The target is a RidA family protein from Pedobacter. The binding site spreads over helices and loops, from the N-terminal stretch to surfaces that mix charged, polar and aromatic side chains.

Target sequence: MKKISITAIAILFSIASYAQNLNDKPFSAFREAGGLIFLSGQVGVPAPSFDQEVNQVFEKINTILISAGSSMDKIITVTVYLKDFGQYAKFNTLYKNYFKPPFPSRTCIGIAHLPQKASVEITVTARK

Starting minibinder, 79 residues: DEDYTPVYPFLMADGRLVVRVYGKIESPEKKREMERLARELAEKLAKRLGAKGIDFEVVSHPNHPFSDEEVLERLRRLL

All structures and binding outcomes here are computed, and none has been measured. Each mutant is made from the running best, initially the starting design, and its changes carry forward only if it ranks higher. Changed residues always belong to the binder.

Against the target, the form with alanine in place of Val7 and tyrosine in place of Arg48 is predicted to perform far worse than the running best. Val7, in the first strand, only grazes target Ile15, while Arg48, in the first helix, lies against target Ser5, Thr7 and Ala8. The mutant cannot be placed reliably on the target, and either change could be responsible.

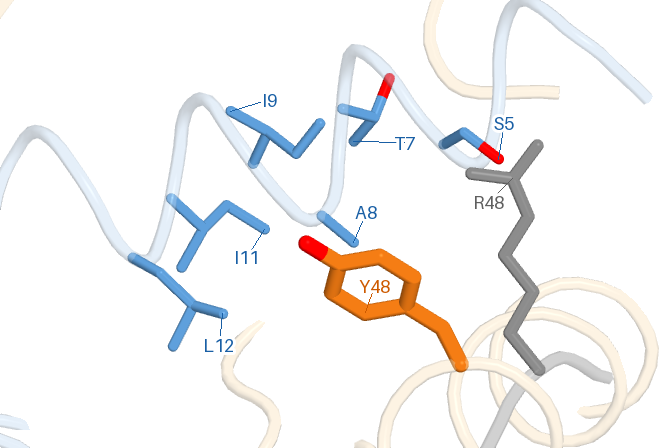
Tyrosine (orange) in place of Arg48 (gray), with target Ser5, Thr7, Ala8 and their neighbours in blue. In every panel, a dashed line is a polar contact in that particular model; a bond that most other predictions lack is treated as absent in the text.

Modelling lysine in place of Ala13 suggests far poorer binding. This loop alanine makes a backbone-to-backbone hydrogen bond with target Asn97 and nestles against target Tyr98 and Phe99. With lysine, no dependable complex emerges. Backbones must approach closely to bond, so a long, charged side chain may be hard to accommodate here.

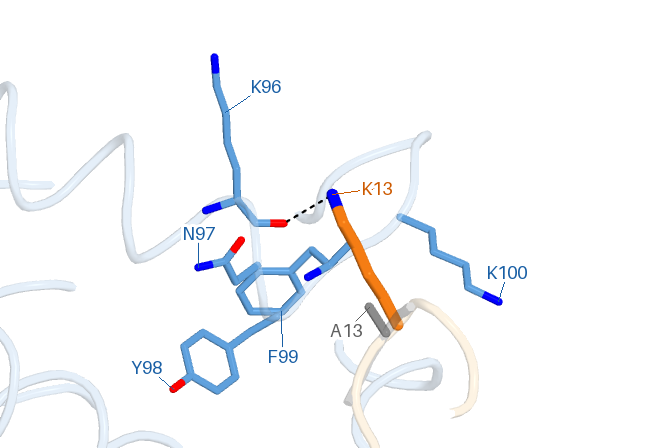
Lysine in place of Ala13, beside target Asn97, Tyr98 and Phe99.

Between the running best and a mutant with lysine in place of Arg48 and phenylalanine in place of Leu49, the better predicted binder is the running best. Phe49 extends leucine's contact with target Ile4 to Lys3, Thr7 and Ala8, and forms a backbone hydrogen bond with Ile4. Lys48, however, keeps none of arginine's contacts consistently, and binder Thr5, Tyr22 and Leu45 also lose packing. These losses may outweigh the ring's wider reach.

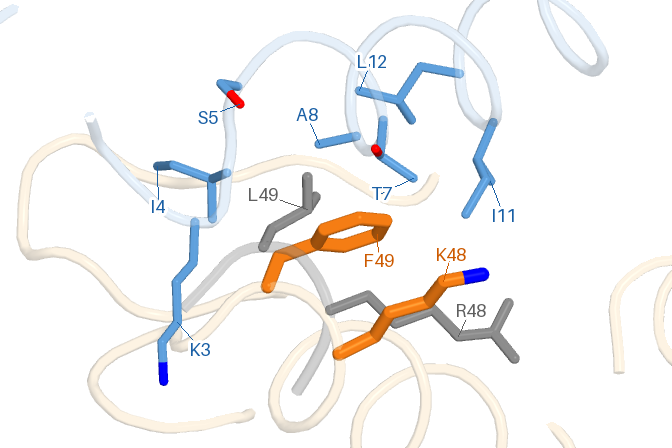
Lysine in place of Arg48 and phenylalanine in place of Leu49, near target Ile4, Thr7 and Ala8.

With glutamate in place of both Asp1 and Arg20, predicted binding drops sharply. Asp1, at the binder's tip, only brushes target Lys25 and Gln116. Arg20, in the second strand, rests against target Asn55 and forms a salt bridge with target Glu59. The mutant's placement is uncertain. Turning an attractive charge pair into a repulsive one is the likelier cause, though that change is not tested alone.

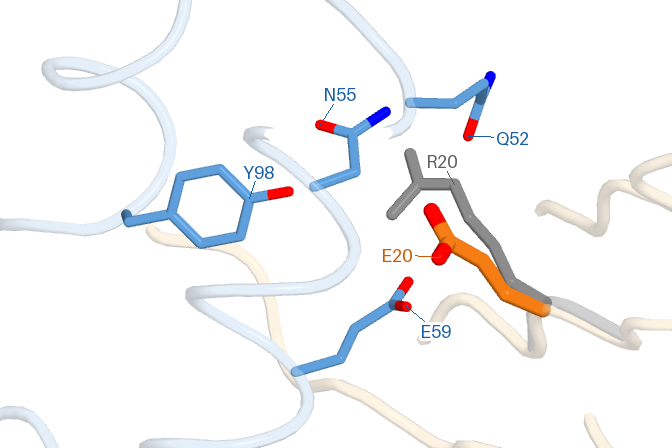
Glutamate in place of Arg20, laid onto the earlier pose near target Asn55 and Glu59.

A mutant with serine in place of Ala13 and valine in place of Arg48 is compared with the running best, and its computed binding is far worse. No reliable complex is found. Serine adds a hydroxyl beside target Tyr98 and Phe99, while valine is short and a poorer helix former than arginine. Either could upset the fit.

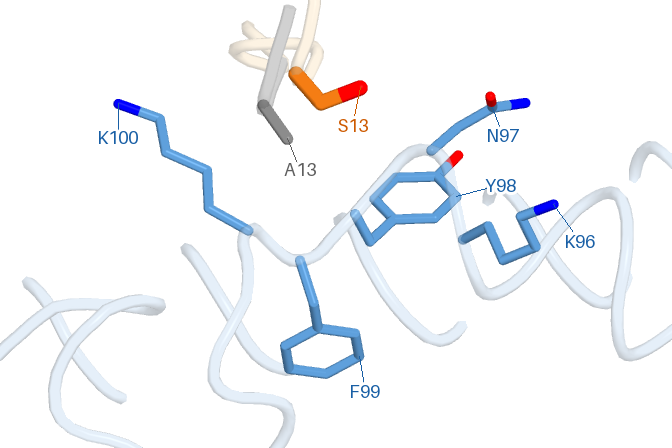
Serine in place of Ala13, laid onto the earlier pose near target Asn97, Tyr98 and Phe99.

The form with serine in place of Thr5 and arginine in place of His61 is expected to perform far worse than the running best. Loop residue Thr5 touches target Tyr18, and His61, in the third strand, sits against target Pro46 and hydrogen bonds to its backbone. The mutant has no well-defined position on the target. A compact ring may suit the proline better than arginine does, but threonine's lost methyl group could also matter.

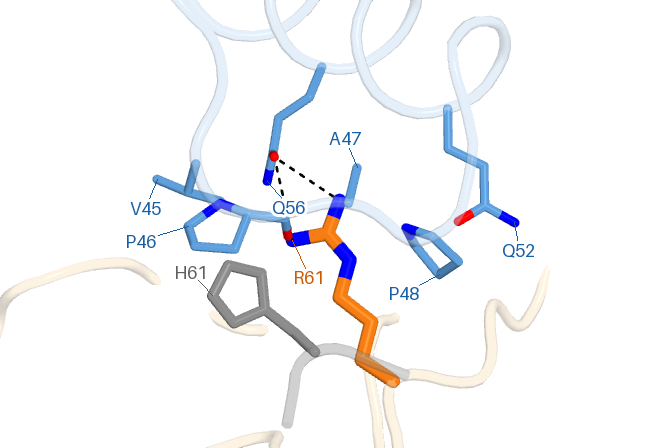
Arginine in place of His61, near target Pro46, Ala47 and Pro48.

Modelling lysine in place of Pro6 and phenylalanine in place of Met12 suggests much weaker binding. Loop residue Pro6 hardly reaches target Tyr18, whereas Met12, in the first strand, fits against target Asn97 and Tyr98. The resulting complex is too uncertain to interpret. A rigid ring may fit less easily than methionine, or removing proline may loosen the loop.

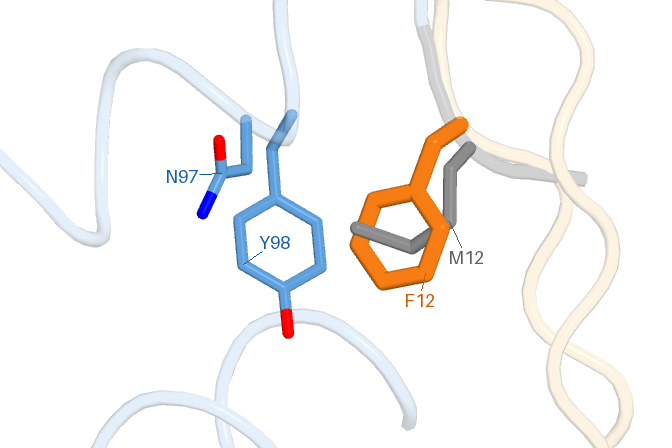
Phenylalanine in place of Met12, laid onto the earlier pose beside target Asn97 and Tyr98.

Between the running best and a mutant with phenylalanine in place of Tyr4 and leucine in place of Arg20, the predictions favor the running best by a wide margin. Loop residue Tyr4 has only glancing contact with target Tyr18 and Gln56, and the mutant finds no convincing fit. Leucine cannot form a salt bridge with target Glu59, so losing arginine's positive charge could explain both this result and the earlier one with glutamate.

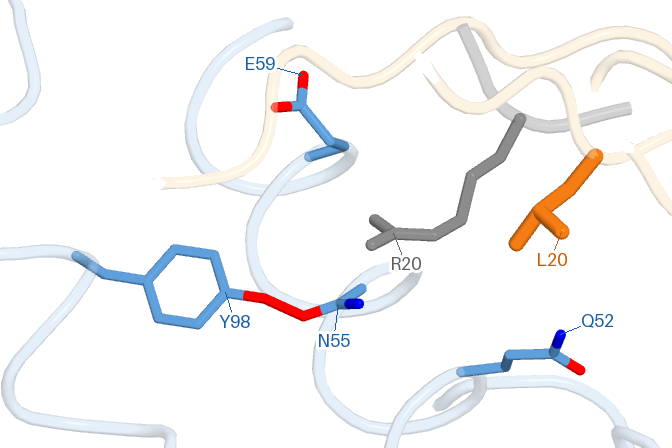
Leucine in place of Arg20, near target Asn55, Glu59 and Tyr98.

With tryptophan in place of Tyr8 and arginine in place of Lys44, predicted binding stays about level. On the first strand, Trp8 keeps tyrosine's contacts with target Glu59 and Lys60 and also reaches target Tyr18 and Thr63. In the first helix, Arg44 gives up lysine's contact with target Ile11. The binder settles differently, with Leu78 gaining a contact and Thr5, Pro9 and Leu45 losing packing. Gains and losses appear to cancel, and neither change is kept.

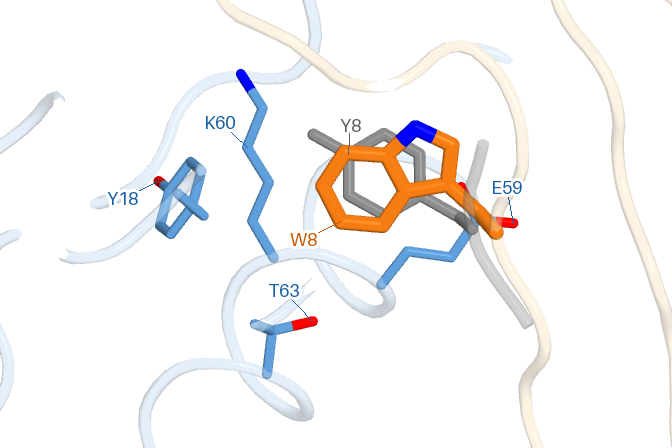
Tryptophan in place of Tyr8, with target Tyr18, Glu59, Lys60 and Thr63.

A mutant with leucine in place of Pro6 and alanine in place of Pro9 is judged far worse than the running best in computed binding. Pro9, in the first strand, originally leans on target Ile15; the mutant's arrangement is unresolved. Proline restricts the backbone, so replacing both may leave this segment less ready to bind.

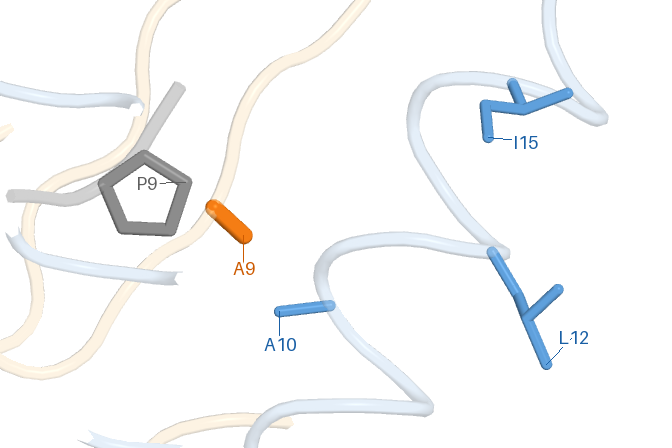
Alanine in place of Pro9, near target Ala10, Leu12 and Ile15.

Against the target, the form with only phenylalanine in place of Leu49 is predicted to perform worse than the running best. The ring touches target Ile4 just as leucine does. Meanwhile, binder Leu45 loses target Ala8, Arg48 loses target Thr7, and Arg74 loses its hydrogen bond to target Tyr18. Phenylalanine is thus unfavorable even without Lys48, perhaps because it disturbs how the helix meets the target.

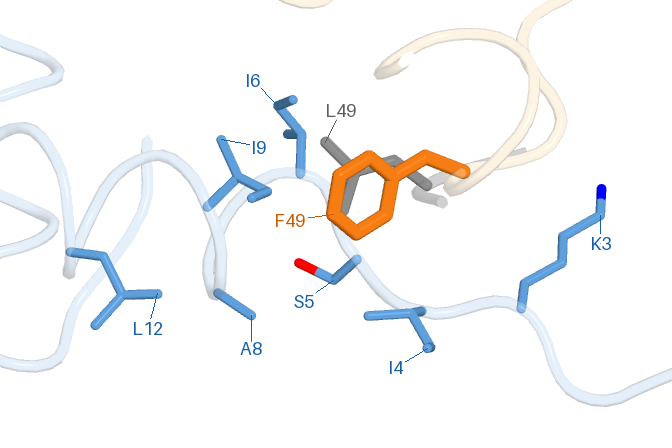
Phenylalanine in place of Leu49, near target Lys3, Ile4 and Ala8.

Modelling asparagine in place of Arg20 and isoleucine in place of Val59 suggests far poorer binding. Val59, in the third strand, fits against target Pro48 and Gln52. No trustworthy complex is obtained. Isoleucine might crowd that spot, but asparagine is short and neutral, and the loss of the salt bridge to target Glu59 is shared by all the Arg20 replacements.

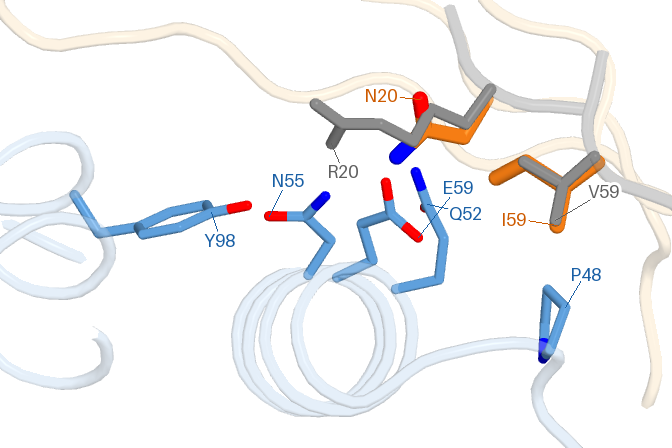
Asparagine in place of Arg20 and isoleucine in place of Val59, laid onto the earlier pose near target Pro48, Gln52 and Glu59.

Between the running best and a mutant with asparagine in place of Asp3 and valine in place of Leu78, neither is the clearly better predicted binder. Loop residue Asn3 keeps aspartate's contact with target Leu22 and adds hydrogen bonds to the backbone of target Asn21 and Leu22. Val78, in the second helix, still reaches target Ile15. Binder Tyr4 and Pro65 now touch target Pro46, but His61 loses its hydrogen bond there, and Leu45 and Arg48 lose some packing. The trade appears even, and the running best stands.

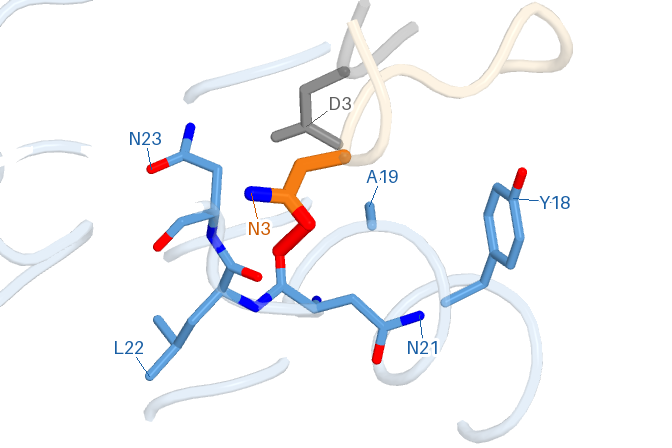
Asparagine in place of Asp3, near target Asn21, Leu22 and Asn23.

With isoleucine in place of Leu49, predicted binding goes down. The side chain touches target Ala8 instead of Ile4, and binder Tyr22, Leu45 and Arg48 each lose some packing. Since both this isomer and the larger phenylalanine fare worse, the position appears to depend on leucine's shape as well as its hydrophobicity.

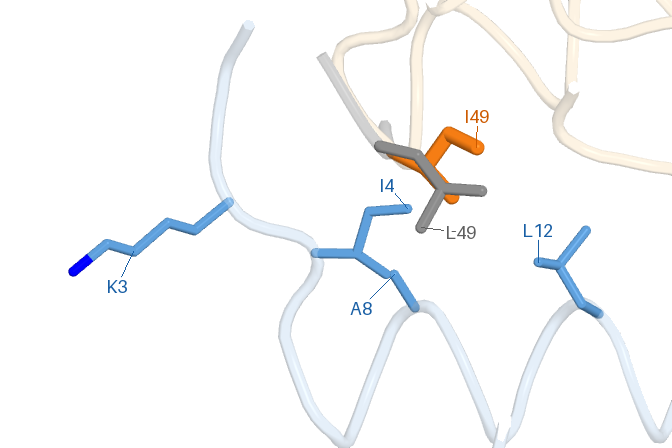
Isoleucine in place of Leu49, near target Ile4, Ala8 and Leu12.

A mutant with phenylalanine in place of Tyr8 and leucine in place of Glu57 is set against the running best, and its computed binding is far worse. Tyr8 lies across target Glu59 and Lys60, and Glu57, in the third strand, hydrogen bonds to target Gln52. The mutant cannot be positioned with confidence. Both changes strip polar groups from a polar surface, and leucine cannot make glutamate's bond, but their effects are not separated.

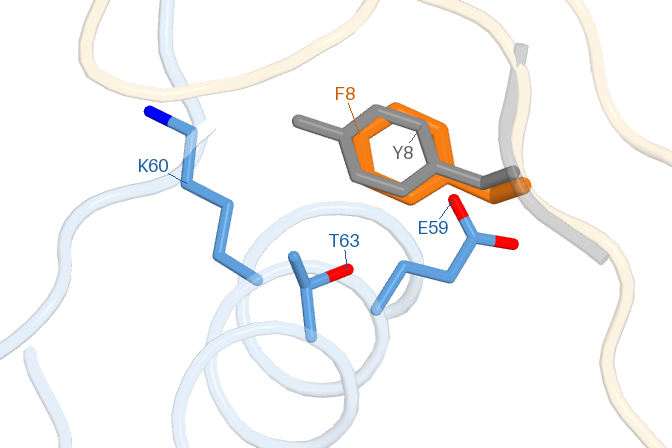
Phenylalanine in place of Tyr8, beside target Glu59, Lys60 and Thr63.

The form with aspartate in place of Glu2 and phenylalanine in place of Tyr22 is predicted to perform better than the running best. Loop residue Glu2 has no lasting contact, and Asp2 only skims target Asn21. In the second strand, Phe22 stays against target Gln56 but loses tyrosine's packing and hydrogen bond with target Glu59. Elsewhere, binder Gly50 gains a backbone hydrogen bond to target Lys2, His64 meets target Pro46, and Ala13 trades packing with target Phe99 for Asn97, while His61 loses its hydrogen bond. These mixed effects do not readily explain the gain. Both changes carry forward.

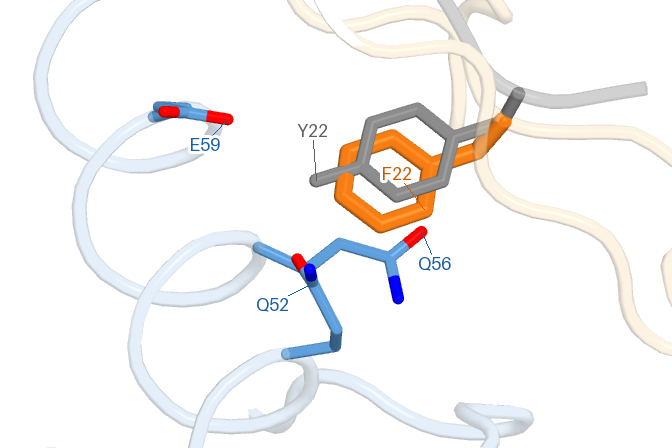
Phenylalanine in place of Tyr22, with target Gln52, Gln56 and Glu59.

Modelling methionine in place of Phe10 and tyrosine in place of Arg74 suggests better binding. On the first strand, Met10 meets the same target residues as phenylalanine: Glu59, Asn62, Met72 and Tyr98. In the second helix, Arg74 by now only grazes target Tyr18, and Tyr74 makes no consistent contact. The binder repositions, so that Ala13 moves its packing from target Asn97 to Tyr98 and Phe99, Pro9 moves from target Ile15 to Phe13, and Arg20 loses a hydrogen bond to target Tyr98. Flexible methionine may ease the fit, although neither change can be credited alone. This mutant becomes the running best.

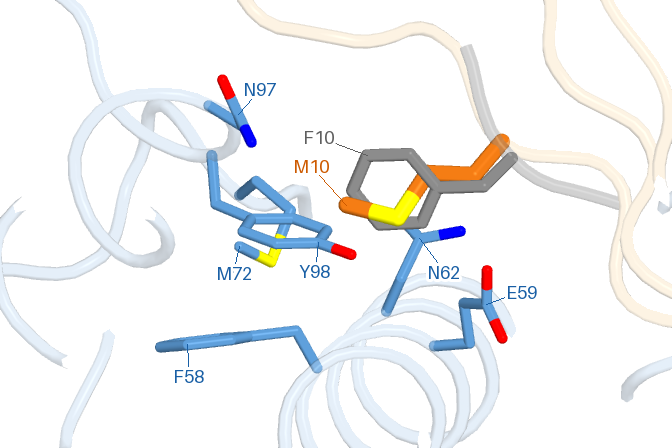
Methionine in place of Phe10, among target Phe58, Glu59, Asn62, Met72 and Tyr98.

Between the running best and a mutant with arginine in place of Ala13 and asparagine in place of Leu79, the running best is by far the better predicted binder. Terminal Leu79 scarcely contacts target Lys3 and Ile4, whereas Ala13 still bonds to the backbone of target Asn97. No credible complex forms in the model. Together with the lysine and serine mutants, this suggests that position 13 tolerates little added size or polarity.

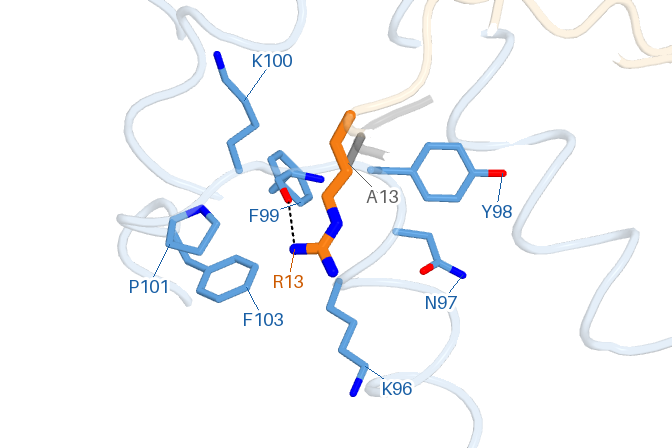
Arginine in place of Ala13, beside target Asn97, Tyr98, Phe99 and Lys100.

With tyrosine in place of Phe22, predicted binding goes up, and the change is kept. The restored tyrosine retains target Gln56 and recovers both the packing and the hydrogen bond with target Glu59. The binder adjusts its position, and Pro9 leaves target Phe13. This single change supports a hydroxyl facing the carboxylate, and hints that the earlier gain came despite Phe22.

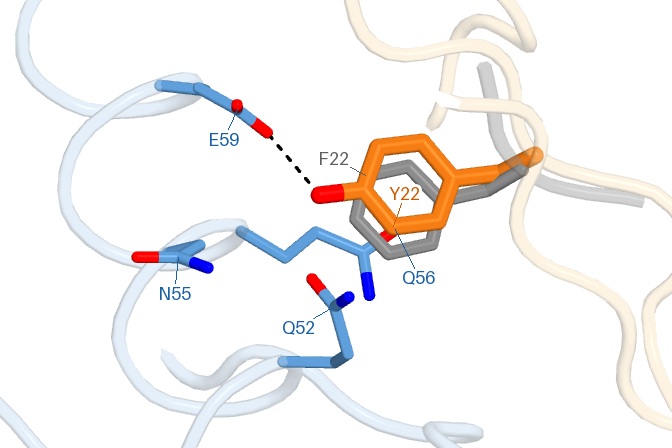
Tyrosine in place of Phe22, with target Gln52, Asn55, Gln56 and Glu59.

This last mutant is the best overall, with a confidently modelled interface and far better predicted binding than the start. It carries aspartate in place of Glu2, methionine in place of Phe10 and tyrosine in place of Arg74.

Final sequence: DDDYTPVYPMLMADGRLVVRVYGKIESPEKKREMERLARELAEKLAKRLGAKGIDFEVVSHPNHPFSDEEVLEYLRRLL

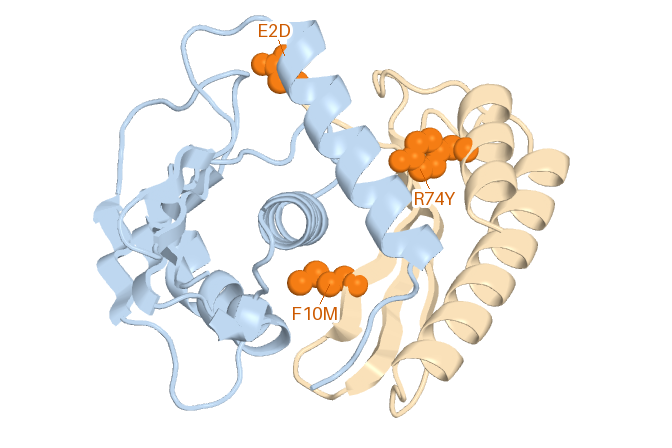
The final complex, with the target pale blue, the binder pale orange and side chains that differ from the start as orange spheres.

The predictions favor a binder whose strands gather around target Glu59, with arginine at position 20 for a salt bridge, tyrosine at 22 for a hydrogen bond, and a large aromatic residue at 8 lying across target Glu59 and Lys60. Methionine suits position 10, where it finally also reaches target Phe58. Met12 and a small Ala13 meet the target segment from Asn97 to Phe99.

At the edges, the favored design pairs Glu57 with target Gln52, Val59 with target Pro48, His61 with target Pro46 and Leu49 with target Ile4. Its acidic N-terminus adds polar contacts, including a salt bridge from Asp2 to target Lys25, and Tyr4 hydrogen bonds to the backbone of target Val45.

Single changes argue against lysine at position 13, phenylalanine at 22, and phenylalanine or isoleucine at 49. Paired changes argue, less directly, against other replacements of Ala13 and against giving up Arg20, Arg48 or the prolines at 6 and 9. Throughout, the predictions favor close fit and matched polar partners over simply reaching more of the target.